Sequence changes in a minibinder for a Rieske domain protein

The target is a Rieske domain-containing protein from Gammaproteobacteria, and the sequence shown may be a single domain of it.

Target sequence: MAFHGLIRLDQLYDGYRGVFRIGREEILLLQQEGRVYLLDNRCPHQGFPLDRGTLRGERLICPRHGFAFHIERGDCFQASSCSLRIWSVAYQGSVIGVEF

Starting binder, 80 residues: NSLKALRKALREWKKLKRMIRRYAKRSEEIANSKAIAVLIRRTDAAMKRAKKGGARPLRTFVNYIELYRDYVLSLARKLQ

Co-folded model of the target and the binder:
């Protein structure tokens, strides 16, 4: 496993939304109500970028066809065959990242 | 209940701030860290809102404590 840094802790704030490319992964970082979430940024339906979507509570809604995903679990509210990968947060110094 | 949860969160935040101060005595990087200053300011703001009541402000306060505890613990490992 290798650490991949995304952003410094002091750059985050509630409402933050950022997209990071690490190799073949495109990772969406959200901060809401003090909690950080790391998700796939590509909707599994047709690959539409989810950072353009609407966040309503714990639901991230893809604007293309309205598929909604739980930001903590990754499961799709409309279809059990659709889900987003969820990454665990890792730290190195003041930098938030992922390990994979 | 929510009052019990608030008291627990207040104790944990006090404990975490005490830990940060102890590390700041051992590390100029921590003592001068903008990231640490920001996390204290944001968590104190969330604490003030949580003291006014409500489930959402309390959850936010707890989430900030959890986020910054994980960060502070990662720093503690590097000081050993």
């Amino acid at each position: 496993m290798a650490f991949h840094g995304l952003i410094r802790l002091d750059q985050l704030y509630d409402g933050y939304r950022g997209v990071f490319r690490i190799g073949r992964e495109e990772i969406l970082l959200l901060q809401q109500e003090g909690r950080v979430y790391l998700l796939d940024n590509r909707c599994p339906h047709q690959g539409f970028p989810l950072d353009r979507g609407t966040l309503r509570g714990e639901r991230l809604i893809c604007p293309r066809h309205g598929f909604a995903f739980h930001i903590e679990r990754g499961d799709c509210f409309q279809a059990s065959s659709c889900s987003l990968r969820i990454w665990s947060v890792a730290y190195q110094g003041s930098v938030i990242g992922v390990e994979f | 209940n929510s009052l019990k949860a608030l008291r627990k969160a207040l104790r944990e935040w006090k404990k975490l701030k005490r830990m940060i101060r102890r590390y700041a005595k051992r590390s100029e990087e921590i003592a001068n860290s903008k990231a640490i200053a920001v996390l204290i300011r944001r968590t104190d703001a969330a604490m003030k809102r949580a003291k006014k009541g409500g489930a959402r402000p309390l959850r936010t306060f707890v989430n900030y404590i959890e986020l910054y505890r994980d960060y502070v613990l990662s720093l503690a490992r590097k000081l050993q």

The site comprises target Leu9 and Asp10 in a helix; Gln31, Arg35, Val36, Tyr91, Gln92 and Ile96 in strands; and Leu12, Tyr13, Asp14, Glu33, Gly34, Gly93 and Ser94 in loops. The binder meets it with helices 3 and 4. All structures and binding outcomes here come from computation, not measurement. Each variant is made from, and compared with, the best design so far, called the template. Substitutions are always in the binder.

Binder Lys78, in helix 4, grazes target Gln92 and Gly93. What does K78N do to predicted affinity?

Result: It lowers it. Asn78 makes no lasting contact. The shorter side chain may fall short of the target, though so faint an original contact leaves the reason uncertain.

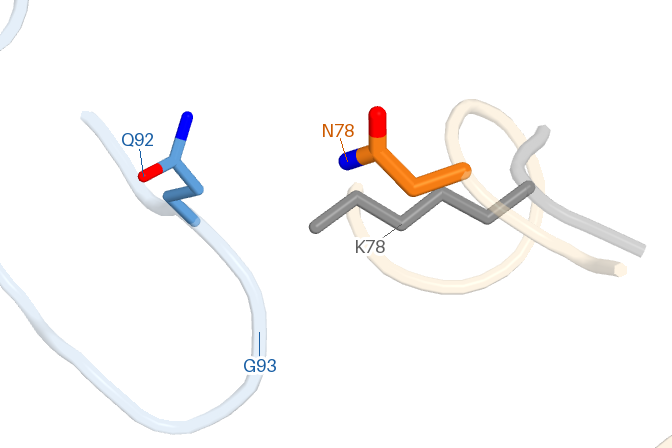
K78N near target Gln92 and Gly93, with the old side chain gray, the new one orange and target residues blue. Dashes in these pictures mark polar contacts in a single prediction; the text counts only contacts that most of the models share.

Binder Ile40 and Ala45, in helix 3, make no regular contact, while Tyr71, in helix 4, rests against target Leu9, Tyr91, Gly93 and Ser94. Should the I40S, A45T, Y71H variant bind worse than the template?

Result: No, it should bind better, and it becomes the template. Ser40 and Thr45 stay off the target. His71 keeps touching Leu9 and Ser94 and forms hydrogen bonds with Ser94 and the Gly93 backbone. Its compact polar ring may suit this loop, but three simultaneous changes leave the credit unassigned.

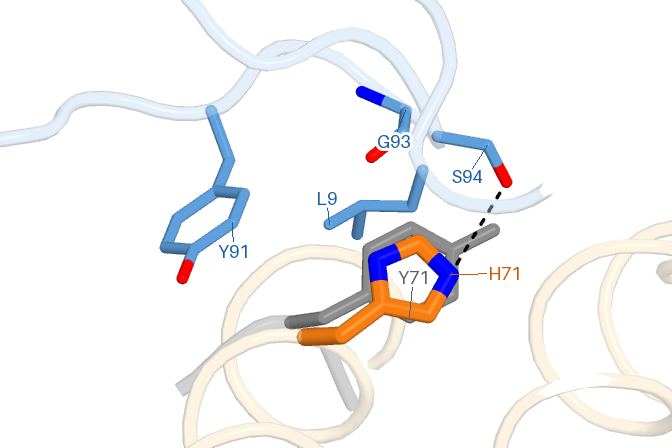
Y71H with target Leu9, Tyr91, Gly93 and Ser94.

Binder Asp70, in helix 4, lies against target Tyr91. Would passing over D70N mean missing a better binder?

Result: Yes, it is predicted to bind better and is carried forward. Asn70 still touches Tyr91, while binder Leu67 gains packing with target Leu9 and Tyr91, and binder Ser74 gains a hydrogen bond to the Tyr91 backbone. Removing a negative charge beside the aromatic ring probably lets the helix settle more snugly.

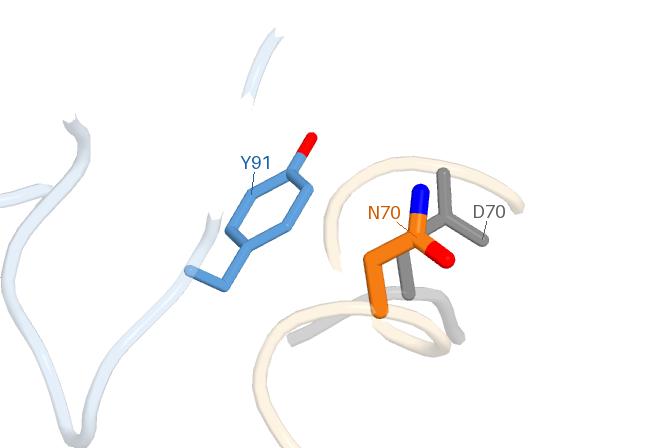
D70N beside target Tyr91.

Binder Leu67, in helix 4, presses against target Leu9 and Tyr91. Does the L67I variant lose affinity?

Result: Yes, the predicted loss is large, and no reliable bound arrangement emerges. Isoleucine is also hydrophobic, but it branches next to the backbone, a shape that may fit poorly here and is less favorable in a helix.

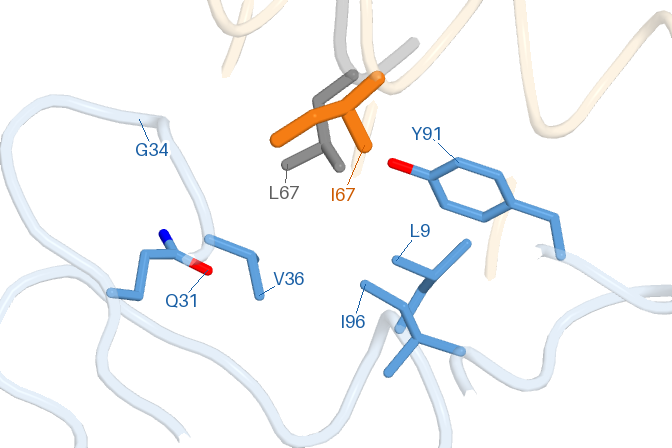
L67I among target Leu9, Gln31, Gly34, Val36, Tyr91 and Ile96.

Binder Arg41, in helix 3, has no persistent contact with the target. What is R41Q likely to do to binding?

Result: Likely nothing, and the template stays. Gln41 makes no contact either, which may explain why the lost charge matters little.

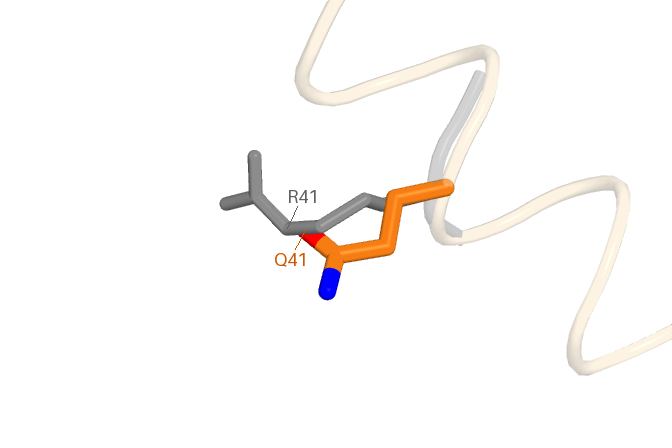
R41Q, with no target residue close enough to be drawn.

In binder helix 4, Arg56 forms a salt bridge with target Glu33, Ser74 hydrogen-bonds to the backbone of target Tyr91 and Gly93, and Leu75 leans on Gly93. What do R56S, S74M and L75I together do to affinity?

Result: They lower it sharply in the prediction. Ser56 offers Glu33 only a hydrogen bond, Met74 touches Tyr91 but loses both backbone bonds, and Ile75 loses its contact. Any of these losses could contribute.

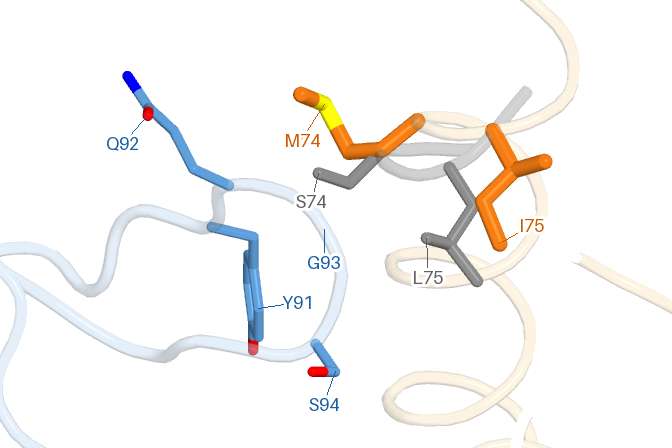
S74M and L75I with target Tyr91, Gln92, Gly93 and Ser94.

Binder Leu75 sits against target Gly93. Should the L75V variant bind worse than the template?

Result: Yes, it is expected to bind worse. Val75 still touches Gly93, so the contacts offer no clear explanation. Valine may cover the loop less fully or support the helix less well.

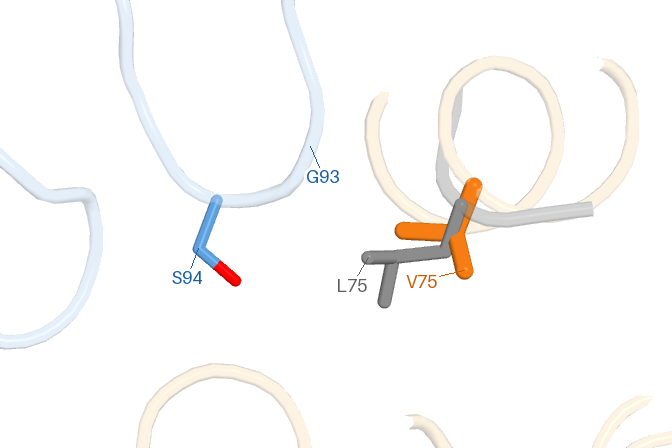
L75V near target Gly93 and Ser94.

Binder Lys34, in helix 3, only brushes target Asp10. Would leaving out K34R mean missing a better binder?

Result: No, predicted binding is about the same, so Lys34 stays. Arg34 packs against Asp10 and forms a salt bridge with it. At the rim of an interface, such a pair may gain little over contact with water.

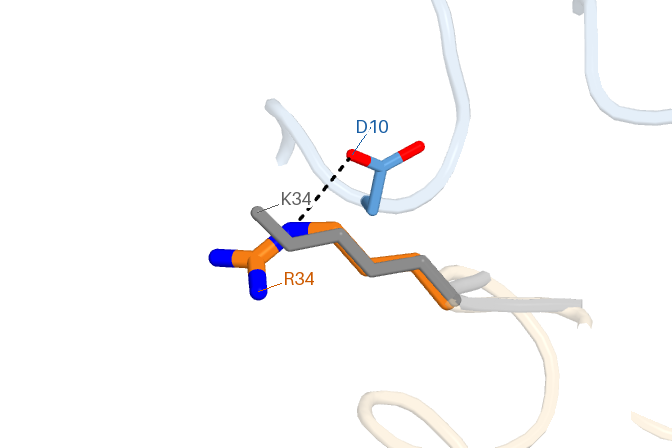
K34R with target Asp10.

Binder Lys34 skims target Asp10, Val38 in the same helix rests on Asp10, and Leu75 meets target Gly93. Does the K34Y, V38H, L75S variant lose affinity?

Result: Yes, modelled affinity falls. Tyr34 hardly reaches Asp10, and Ser75 only grazes Gly93 and Ser94. His38 keeps the Asp10 contact and hydrogen-bonds to the backbone of target Leu12, but binder Arg42 loses its own bond there. That exchange may gain nothing, while shortening position 75 may cost packing.

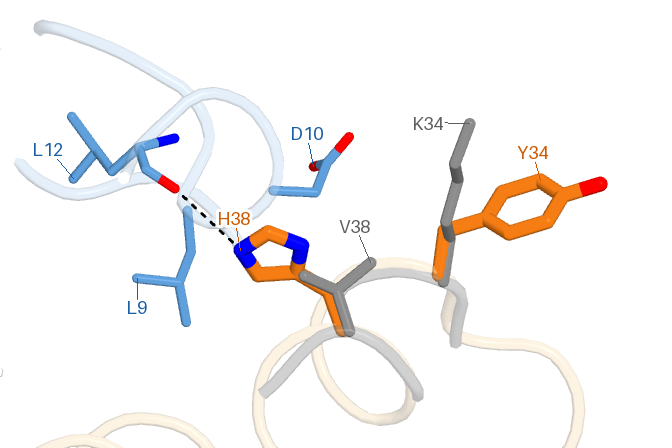
V38H and K34Y with target Leu9, Asp10 and Leu12.

Binder His71 touches target Leu9 and hydrogen-bonds to target Ser94 and the Gly93 backbone. What is H71Y likely to do to binding?

Result: Likely diminish it greatly. Tyr71 packs against all three residues but makes neither hydrogen bond. Binder Ser74 also loses its bond to target Tyr91, and binder Leu75 its contact with Gly93. This lone reversal isolates the value of histidine and suggests that the larger ring displaces its neighbors.

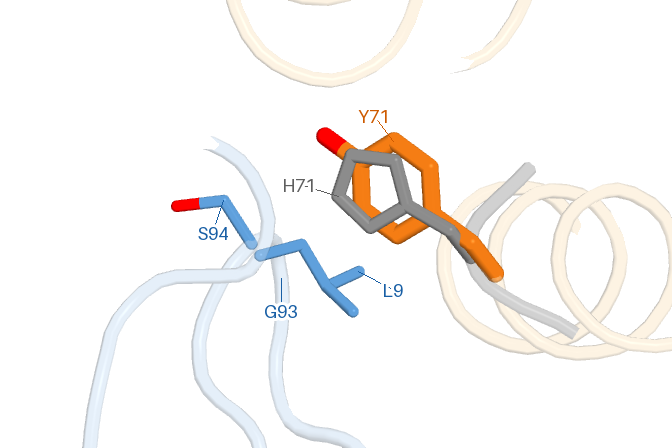
H71Y with target Leu9, Gly93 and Ser94.

Binder Leu67 contacts both Leu9 and Tyr91 of the target. What does L67M do to affinity?

Result: Nothing meaningful; computed affinity holds steady, and leucine is retained. Met67 keeps the Leu9 contact but not the Tyr91 one. Like leucine, methionine is hydrophobic and unbranched next to the backbone, which may be why it is tolerated where isoleucine is not.

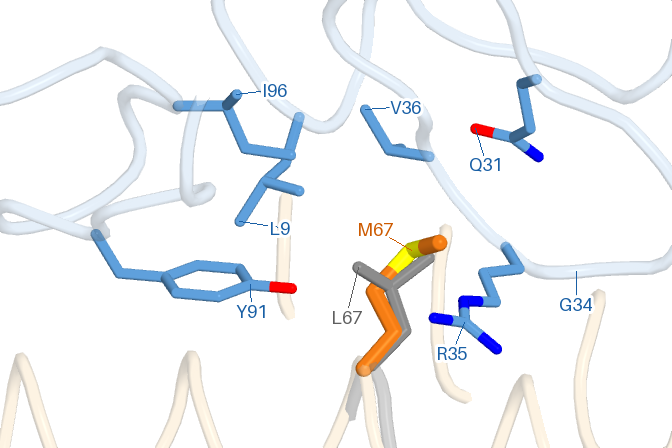
L67M among target Leu9, Gln31, Gly34, Arg35, Val36, Tyr91 and Ile96.

Binder Arg42, in helix 3, bonds to the target Leu12 backbone and lies against Tyr13. In helix 4, Thr60 touches target Glu33, and Asn63 bonds to its backbone while contacting target Gly34 and Arg35. Should the R42M, T60V, N63D variant bind worse than the template?

Result: Yes, it is predicted to be far worse, with no dependable placement on the target. Methionine and aspartate cannot donate the original side-chain hydrogen bonds, and Asp63 would put negative charge near Glu33. The individual effects cannot be separated.

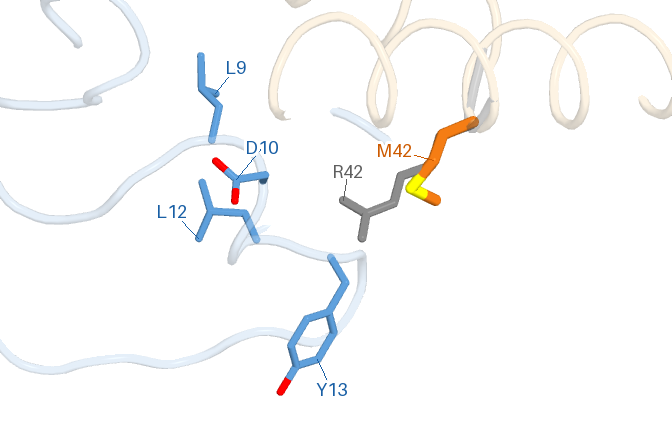
R42M, with the variant laid onto the earlier design's pose, near target Leu9, Asp10, Leu12 and Tyr13.

Binder Thr60, Asn70 and Leu75 rest against target Glu33, Tyr91 and Gly93, respectively. Would passing over T60A, N70D, L75E mean missing a better binder?

Result: No, predicted binding declines steeply. All three positions keep their partners, but binder Arg56 loses packing with Glu33, and binder Ser74 with Tyr91. The two added negative charges are plausible causes, consistent with the earlier benefit of replacing Asp70.

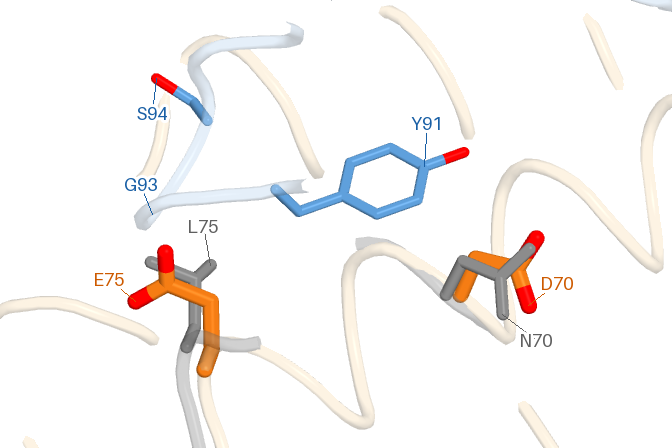
L75E and N70D with target Tyr91, Gly93 and Ser94.

Binder Arg42 engages target Leu12 and Tyr13, Arg59 in helix 4 forms a salt bridge with target Glu33, and Ser74 bonds to the backbone of target Tyr91 and Gly93. Does the R42Q, R59E, S74P variant lose affinity?

Result: Yes, a great deal in the model. Gln42 keeps the Leu12 bond but leaves Tyr13. Glu59 and Pro74 make no stable contacts, and binder Leu75 comes away from Gly93. Repulsion from Glu33 and a proline distorting the helix could both contribute.

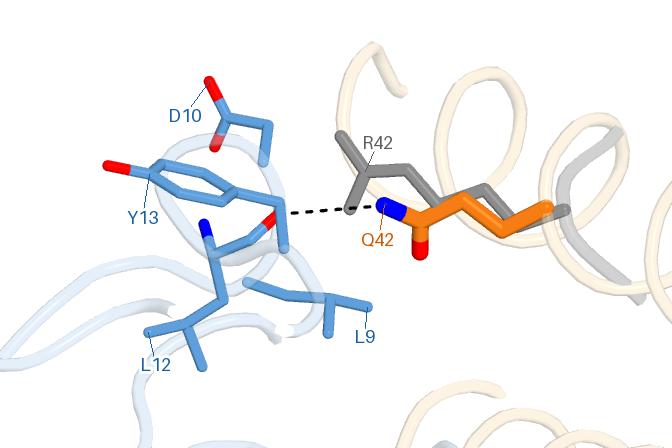
R42Q with target Leu9, Asp10, Leu12 and Tyr13.

Binder Thr60 meets target Glu33, Leu67 meets target Leu9 and Tyr91, and Ser74 bonds to the target backbone at Tyr91 and Gly93. What are T60L, L67V and S74A likely to do to binding?

Result: Likely diminish it severely, as no convincing complex is predicted. Valine shares isoleucine's branching and alanine lacks serine's hydroxyl, but no single substitution can be blamed.

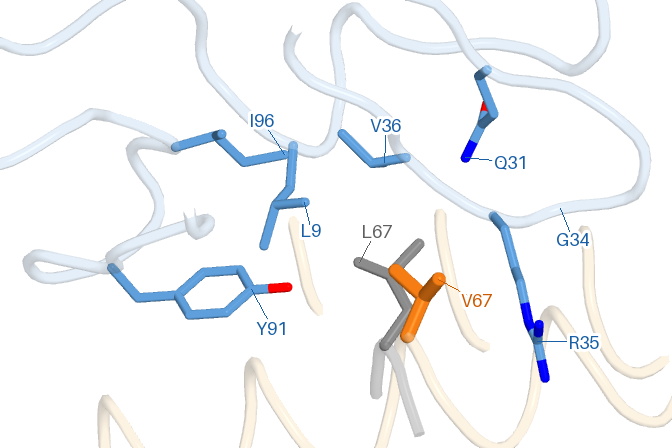
L67V among target Leu9, Gln31, Gly34, Arg35, Val36, Tyr91 and Ile96.

In the template, binder Ile36 in helix 3 and Lys78 have no consistent target contact, while Asn70 touches target Tyr91. What do I36A, N70G and K78Q do to affinity?

Result: They raise predicted affinity, and this variant becomes the template. Ala36 stays off the target, Gly70 and Gln78 only brush Tyr91 and Gly93, respectively, and binder Val38 loses its contact with target Asp10. The contacts do not explain the gain, although position 70 remains uncharged.

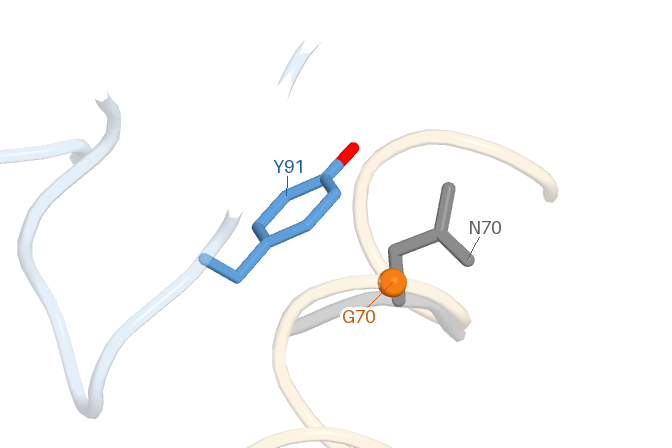
N70G beside target Tyr91.

This last variant is the best overall, carrying I36A, I40S, A45T, D70G, Y71H and K78Q relative to the start. It is predicted to bind far better than the starting design, with a confidently modelled interface.

Final binder: NSLKALRKALREWKKLKRMIRRYAKRSEEIANSKAAAVLSRRTDTAMKRAKKGGARPLRTFVNYIELYRGHVLSLARQLQ

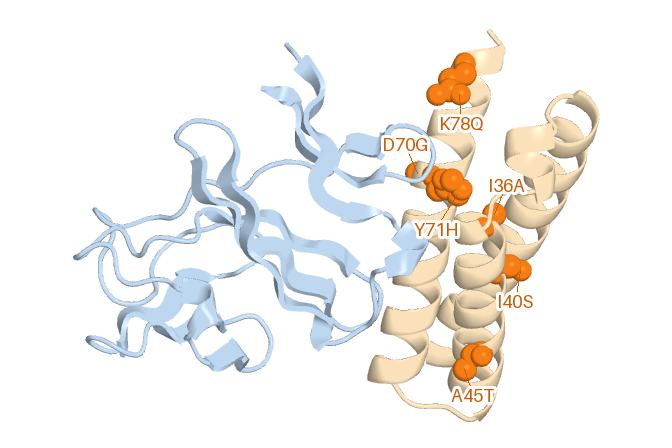
The final complex, with the target pale blue, the binder pale orange and side chains that differ from the start as orange spheres.

The predictions favor a binder whose helix 4 carries most of the interface. They favor histidine over tyrosine at binder position 71, where it can bond to the target's Gly93 loop, and leucine or methionine at 67, against target Leu9. Position 75 does best with leucine against Gly93, and position 70 with an uncharged residue beside target Tyr91.

The best design also keeps Ser74 bonded to the target's Tyr91 and Gly93 backbone, Arg42 to the Leu12 backbone, and Arg56, Arg59, Thr60 and Asn63 around target Glu33, although these binder residues are changed only in combinations. Binder Tyr64, never varied, bonds to target Asp14 and Gln31. Binder positions 34 and 41 tolerate the substitutions tried singly. The predictions disfavor isoleucine at 67, valine at 75, asparagine at 78, aspartate at 70 and, less certainly, new negative charges near Glu33 or the loss of the Ser74 hydroxyl.